Biochemist: The target is a bacterial flavin reductase-like domain-containing protein: MDVHEDDSPTLREVMSSYPTGVTIVAGCDEDGQPYGLTVNSFTSVSLEPPLVLVCIGHTSTSHDRLVAASHFAVNVLSSGQSDLAMRFASEPSEGRFDDVSWRASEYGVPILEETTAWLECRMHAVLDGGDHSIVVGHVLRASAGDRPALLFHRGRLSPTAP

The starting antibody Fv is: VH: QVQLVQSGAEVKKPGSSVKVSCKASGGKSNVNQVSWVRQAPGQGLEYLGYILLAVGITNYNEKFKGRVTITADKSTSTAYMELSSLRSEDTAVYYCARRDEPTSDTGPETLVWGQGTMVTVSS VL: DVVMTQSPLSLPVTLGQPASISCRSSQSVKNYFGVSQLNWFQQRPGQSPRRLIYKAMFRDSGVPDRFSGSGSGTDFTLKISRVEAEDVGVYYCMQTVTRSYTFGQGTKLEIK

Predicted complex (target, then binder):
Amino acid sequence: MDVHEDDSPTLREVMSSYPTGVTIVAGCDEDGQPYGLTVNSFTSVSLEPPLVLVCIGHTSTSHDRLVAASHFAVNVLSSGQSDLAMRFASEPSEGRFDDVSWRASEYGVPILEETTAWLECRMHAVLDGGDHSIVVGHVLRASAGDRPALLFHRGRLSPTAP
Amino acid sequence: QVQLVQSGAEVKKPGSSVKVSCKASGGKSNVNQVSWVRQAPGQGLEYLGYILLAVGITNYNEKFKGRVTITADKSTSTAYMELSSLRSEDTAVYYCARRDEPTSDTGPETLVWGQGTMVTVSS
Amino acid sequence: DVVMTQSPLSLPVTLGQPASISCRSSQSVKNYFGVSQLNWFQQRPGQSPRRLIYKAMFRDSGVPDRFSGSGSGTDFTLKISRVEAEDVGVYYCMQTVTRSYTFGQGTKLEIK
Repeated sequence: MDVHEDDSPTLREVMSSYPTGVTIVAGCDEDGQPYGLTVNSFTSVSLEPPLVLVCIGHTSTSHDRLVAASHFAVNVLSSGQSDLAMRFASEPSEGRFDDVSWRASEYGVPILEETTAWLECRMHAVLDGGDHSIVVGHVLRASAGDRPALLFHRGRLSPTAP
Repeated sequence: QVQLVQSGAEVKKPGSSVKVSCKASGGKSNVNQVSWVRQAPGQGLEYLGYILLAVGITNYNEKFKGRVTITADKSTSTAYMELSSLRSEDTAVYYCARRDEPTSDTGPETLVWGQGTMVTVSS
Repeated sequence: DVVMTQSPLSLPVTLGQPASISCRSSQSVKNYFGVSQLNWFQQRPGQSPRRLIYKAMFRDSGVPDRFSGSGSGTDFTLKISRVEAEDVGVYYCMQTVTRSYTFGQGTKLEIK
């Protein structure tokens, strides 16, 4: 006897089927201390002016500092950086930058080493995204390398093929 | 060591409005979100909403049907909660709470609370 | 709305003994990354609430290590390894996975 449960997928389940890259969005506070978090809700917005966006949950540990920042970085992770992706997605948030290779950009935001790409952004706008803030950055500088990207698909981190 | 100081107790008539303030002092208070929670006498906690202080974006508990308005004044590090069309069921202690986010070298996140504001609605 | 159900609602405990409080949600409180958006609060008599645990298992700054949280998805537990006199009060769980945050009914902890 089959008893059917409601098997309509949740929005979370449906969206997990959309493969994404993985980023670490990072900044520095007034005292020069770095902060950052793992974000896969990254997309291009415009080429002229050069805009990108990320969506940051209101309950995320670094949310308040990020939305108040003047500048931030988007570090697009390479296939070898799955441990960083997990670290910056996990609690506790203190110590996230311990033993991480990074340098400060021209505007003082963290650029991580060994990424597949990075962008340095000036804060352009923060828009209401329900339980998230839509953070729009004006791209000041960007770089892309040759490293394969890290993928997030159906809850799993995996490398792209070399 | 952020401290939150709320405005004093109020007695209101049904149908009127009340506006409770929550002022932050110490720390870097003008960037963190502020939440509002209430507690009727002898009852549990009930969530009202929050404001993202840095940008003024708000979220409200649907239960209050637009009766609650949360605002902020960044220059004074003060958040406000206004509840309109008061009923006797709105008699409660109203609390503000604020997230105090750590830096990369500090301890875990903490949540700082105001002392509470008693609002009594009686005819 | 997500309904949060605590048990027991009243918890008499002998000083120095462990205590355990259960919280169940009517639906998963996991966010997109699988992190349970569940908090535990303590309210001592006559005081403002105090958060003890966030994201199911992480202690707020200054919370003694005798408090621990566990669980995932829909079933959660707050444990006190050795109850002290100062632990008297009401304990609440709260979910923040939806915009309308909701609390459990509270568990009153008393020393017998």

Structural biologist: Every structure and outcome here is a computed prediction, with no experimental confirmation.

Biochemist: Numbering each chain sequentially, with H: for heavy, L: for light and no prefix for the target, the first mutant has glutamate in place of H:Pro108, which grazes Glu94. How does its binding compare with the parent sequence?

Structural biologist: It is predicted to bind comparably, so proline stays. The glutamate lies near the like-charged Glu94, and H:Gln33 loses side-chain contact with Asp64, apparently at little cost.

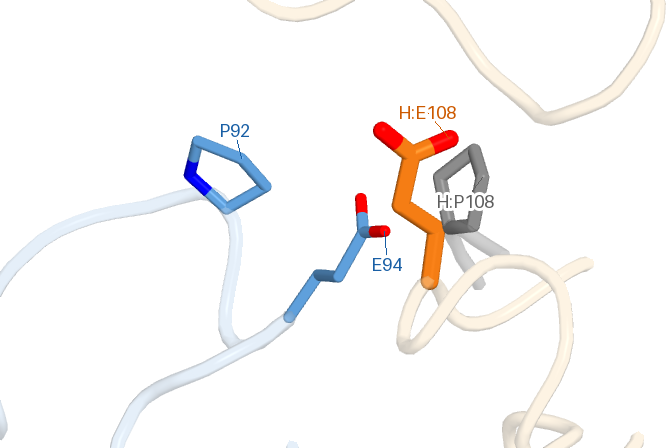
Glutamate in place of H:Pro108, with Pro92 and Glu94 (old side chain gray, new orange, target residues blue). In every panel, a dashed line is a polar contact in that particular model; the discussion ignores those that don't recur across predictions.

Biochemist: Does lysine in place of H:Asn32, which only brushes Asp64, strengthen binding?

Structural biologist: No, predicted binding gets weaker, and the change is dropped. Lysine forms no salt bridge with Asp64. Despite gains elsewhere, H:Gln33 loses contacts with Asp64 and H:Ala54 leaves Ala68, which may explain the decline.

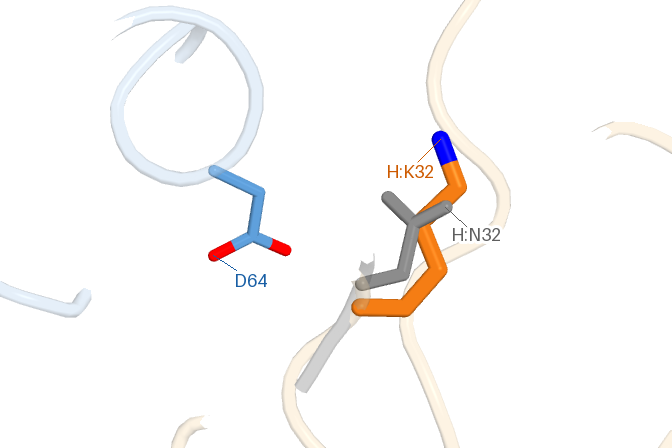
Lysine in place of H:Asn32, with Asp64.

Biochemist: Would asparagine in place of H:Glu109, in marginal contact with Thr61, make the antibody bind any differently?

Structural biologist: No, essentially no differently in the model, so glutamate remains. Asparagine only skims Thr61 and Glu94, suggesting a peripheral position.

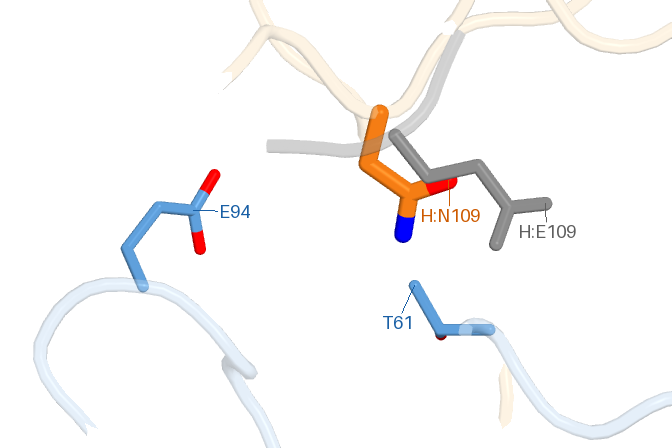
Asparagine in place of H:Glu109, with Thr61 and Glu94.

Biochemist: L:Arg99 rests against Gly130. With tyrosine in its place, how does the mutant compare?

Structural biologist: It is predicted to bind far worse, so arginine stays. No reliable bound arrangement emerges, leaving no contacts to interpret. Perhaps a rigid ring cannot fit where the flexible arginine does.

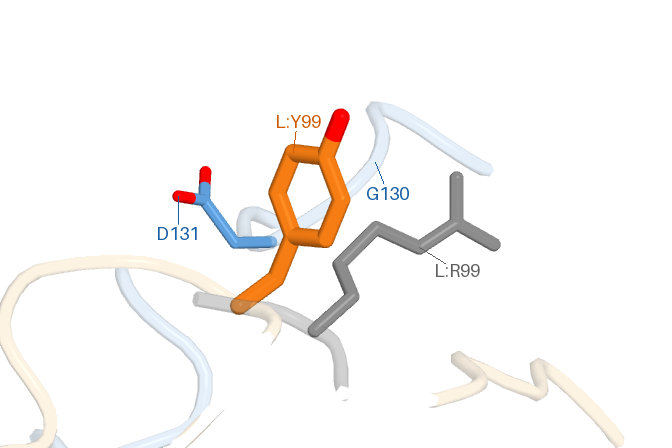
Tyrosine in place of L:Arg99, with Gly130 and Asp131.

Biochemist: H:Glu101 salt-bridges Arg65, lies against Ser62 and the like-charged Asp64, and hydrogen-bonds to the backbone of Asp64 and Arg65. Does tyrosine in its place strengthen binding?

Structural biologist: No, computed binding stays about the same, and the parent sequence stands. Tyrosine leans on Thr61 and Arg65 and hydrogen-bonds to the Thr61 backbone. That packing, with less charge repulsion, may offset the lost salt bridge.

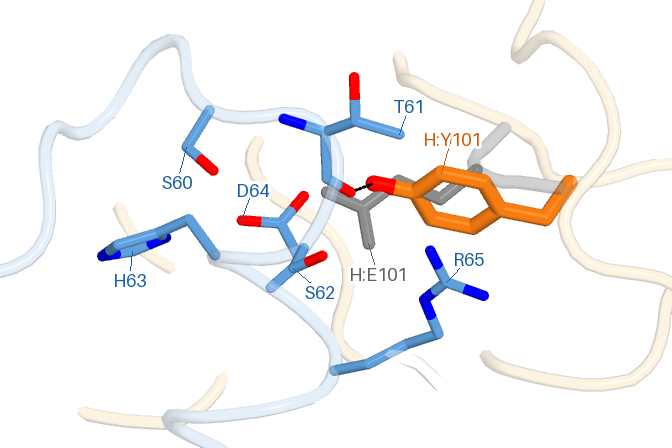
Tyrosine in place of H:Glu101, with the target stretch from Ser60 to Arg65.

Biochemist: H:Leu52 nestles against His58 and His63. Would tyrosine in its place alter binding?

Structural biologist: Yes, the mutant is expected to bind far more weakly and is set aside. Its placement on the target is uncertain, so I can only suspect that the ring is too bulky beside the histidines.

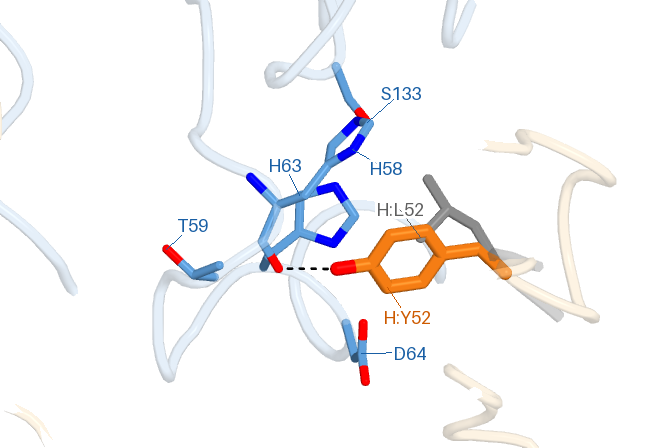
Tyrosine in place of H:Leu52, with His58, Thr59, His63, Asp64 and Ser133.

Biochemist: With lysine in place of L:Val97, which scarcely reaches Asp131, how does binding compare?

Structural biologist: Modelled binding is comparable, so valine is retained. Lysine hardly reaches Asp131 either, and without a salt bridge its charge probably adds little.

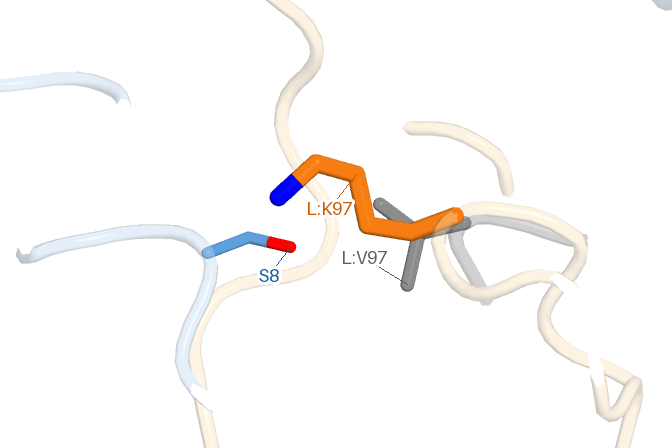
Lysine in place of L:Val97, with Ser8.

Biochemist: Back at H:Pro108, with its glancing contact to Glu94, does tyrosine in its place strengthen binding?

Structural biologist: Yes, it strengthens predicted binding, and this mutant becomes the parent sequence. The ring settles against Pro92, which L:Phe58 gives up, and H:Glu101 gains packing against Arg65, though H:Pro102 and H:Ser104 each lose hydrogen bonding. Aromatic rings pair well with proline, which may account for the gain.

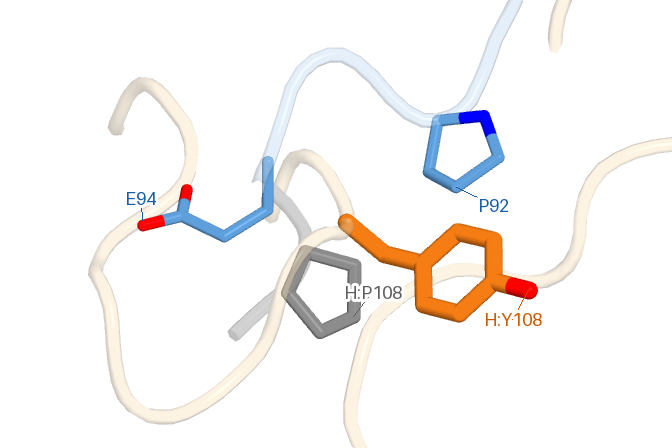
Tyrosine in place of H:Pro108, with Pro92 and Glu94.

Biochemist: L:Tyr32 now contacts Arg12, Met15 and Asn40, with a hydrogen bond to Asn40. Would glutamate in its place make a difference?

Structural biologist: Yes, the mutant is predicted to bind more strongly, and the change is carried forward. Glutamate forms a salt bridge with Arg12. The charge pairing seems to outweigh losing the ring, even as H:Tyr108 leaves Pro92 and H:Gln33 loosens its hold on Asp64.

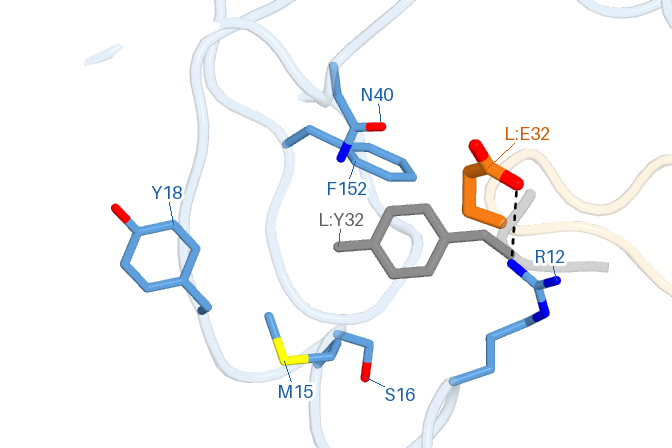
Glutamate in place of L:Tyr32, with Arg12, Met15, Asn40 and Phe152.

Biochemist: With tryptophan in place of the framework residue L:Tyr54, currently just brushing Pro92, how does the mutant compare?

Structural biologist: It binds comparably in the prediction, so tyrosine stays. The larger ring reaches Thr61 and Pro92, but H:Glu101 loses its salt bridge to Arg65, possibly cancelling the benefit.

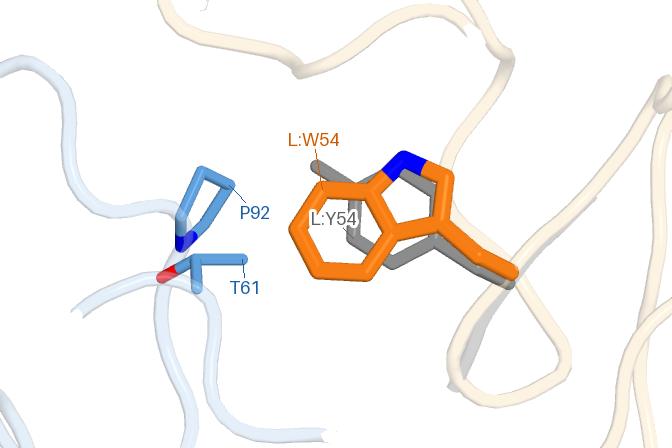
Tryptophan in place of L:Tyr54, with Thr61 and Pro92.

Biochemist: L:Asn31 makes only faint contact with Arg12. Does aspartate in its place strengthen binding?

Structural biologist: No, modelled binding stays about the same, and the change is not kept. Aspartate remains at the fringe of Arg12, apparently not positioned to pair with it as L:Glu32 does.

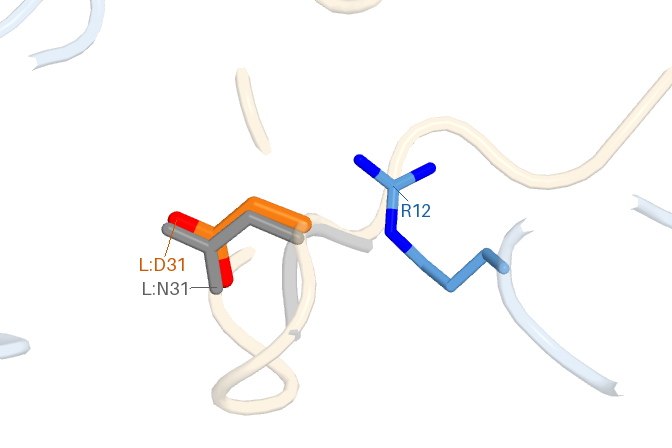
Aspartate in place of L:Asn31, with Arg12.

Biochemist: H:Gln33 hydrogen-bonds to the His58 backbone and, through its own backbone, to Asp64. Would the antibody bind differently with lysine in its place?

Structural biologist: No, essentially no differently by prediction, so glutamine remains. The bond to His58 goes, but the one to Asp64 needs no particular side chain and survives, which may explain the tolerance.

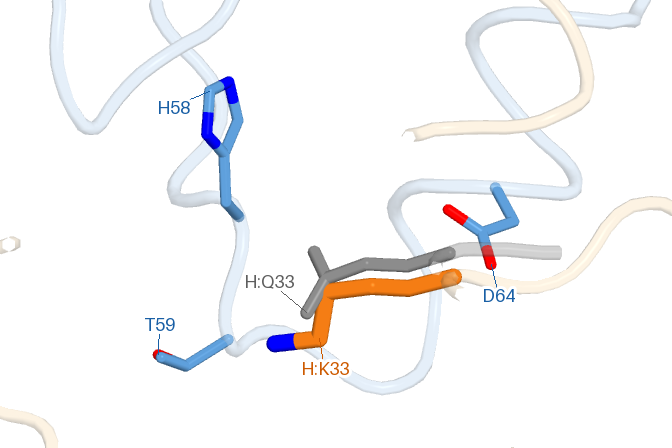
Lysine in place of H:Gln33, with His58, Thr59 and Asp64.

Biochemist: H:Val31 sits against Ala68. With asparagine in its place, how does binding compare with the parent sequence?

Structural biologist: Computed binding is comparable, and valine stays. Asparagine, similar in size, keeps the Ala68 contact. A salt bridge gained between H:Lys28 and Asp31 may balance the one lost between H:Glu101 and Arg65.

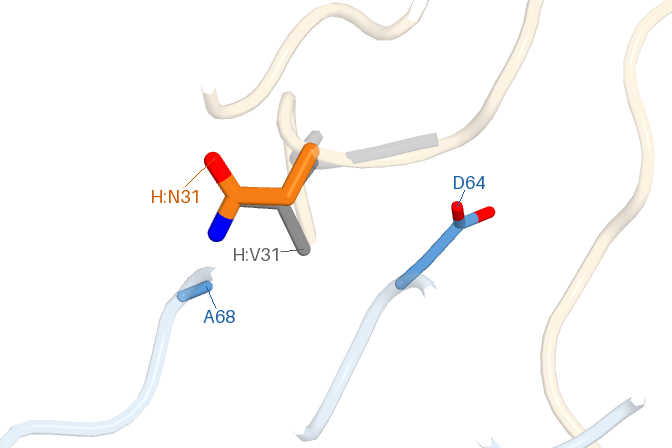
Asparagine in place of H:Val31, with Asp64 and Ala68.

Biochemist: Does isoleucine in place of H:Leu52, the residue against His58 and His63, strengthen binding?

Structural biologist: Yes, it is predicted to strengthen binding, and it joins the parent sequence. Isoleucine still touches both histidines, while H:Val31 shifts from Ala68 to Asp64 and Arg65, and the H:Gln33 side chain regains its hydrogen bond to Asp64. Unlike tyrosine, isoleucine keeps leucine's volume, and its different branching may let the neighboring loop settle better.

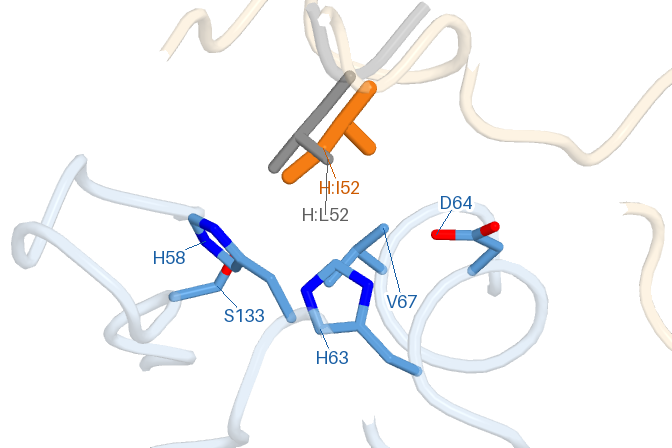
Isoleucine in place of H:Leu52, with His58, His63, Asp64, Val67 and Ser133.

Biochemist: L:Lys30 hydrogen-bonds to Arg12 through its own backbone. Would glutamate in its place alter binding?

Structural biologist: No, essentially no difference is predicted, so lysine is kept. The backbone bond persists and no salt bridge forms, suggesting that side-chain charge matters little here.

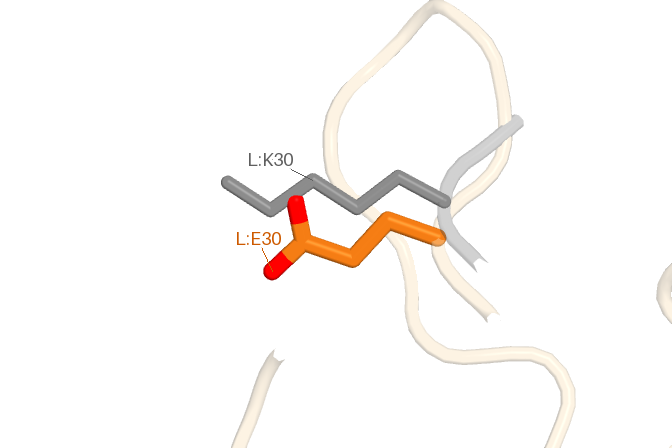
Glutamate in place of L:Lys30, with no target residue near enough to be drawn.

Biochemist: Which design comes out best overall?

Structural biologist: The one with tyrosine in place of H:Pro108, glutamate in place of L:Tyr32 and isoleucine in place of H:Leu52. It is predicted to bind far better than the start, with a confidently modelled interface: VH: QVQLVQSGAEVKKPGSSVKVSCKASGGKSNVNQVSWVRQAPGQGLEYLGYIILAVGITNYNEKFKGRVTITADKSTSTAYMELSSLRSEDTAVYYCARRDEPTSDTGYETLVWGQGTMVTVSS VL: DVVMTQSPLSLPVTLGQPASISCRSSQSVKNEFGVSQLNWFQQRPGQSPRRLIYKAMFRDSGVPDRFSGSGSGTDFTLKISRVEAEDVGVYYCMQTVTRSYTFGQGTKLEIK

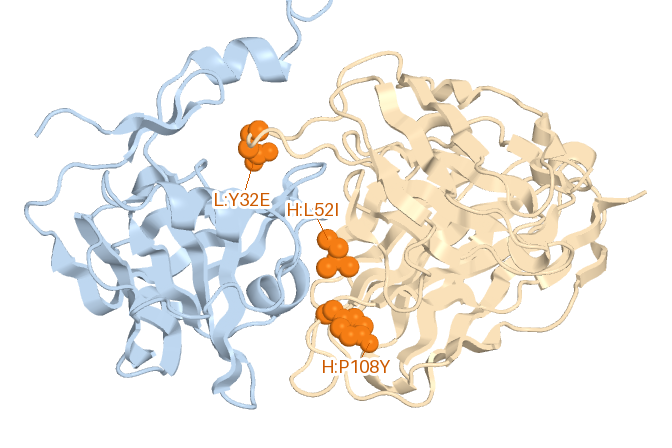
The final complex, with the target pale blue, the binder pale orange and the side chains that differ from the start as orange spheres.

Biochemist: What does this target want from a binder?

Structural biologist: The predictions favor a heavy chain that grips the stretch from His58 to Ala68. That means a compact aliphatic residue, best as H:Ile52, against the histidines, hydrogen bonds from H:Tyr50 and H:Gln33, and H:Arg99 pairing with Asp64. H:Glu101 pairs with Arg65, although tyrosine serves about as well. The aromatic H:Tyr108 is favored too, but its Pro92 contact does not persist, so its final role is unclear.

On the light chain, the predictions favor the acidic L:Glu32 facing Arg12, the aromatic L:Phe33 against Val39, Asn40 and Phe152, and the basic L:Lys55 facing Glu91. They argue against tyrosine in place of H:Ile52 or L:Arg99, and against lysine in place of H:Asn32. Charges placed near an opposite charge on the target without forming a salt bridge bring no predicted gain.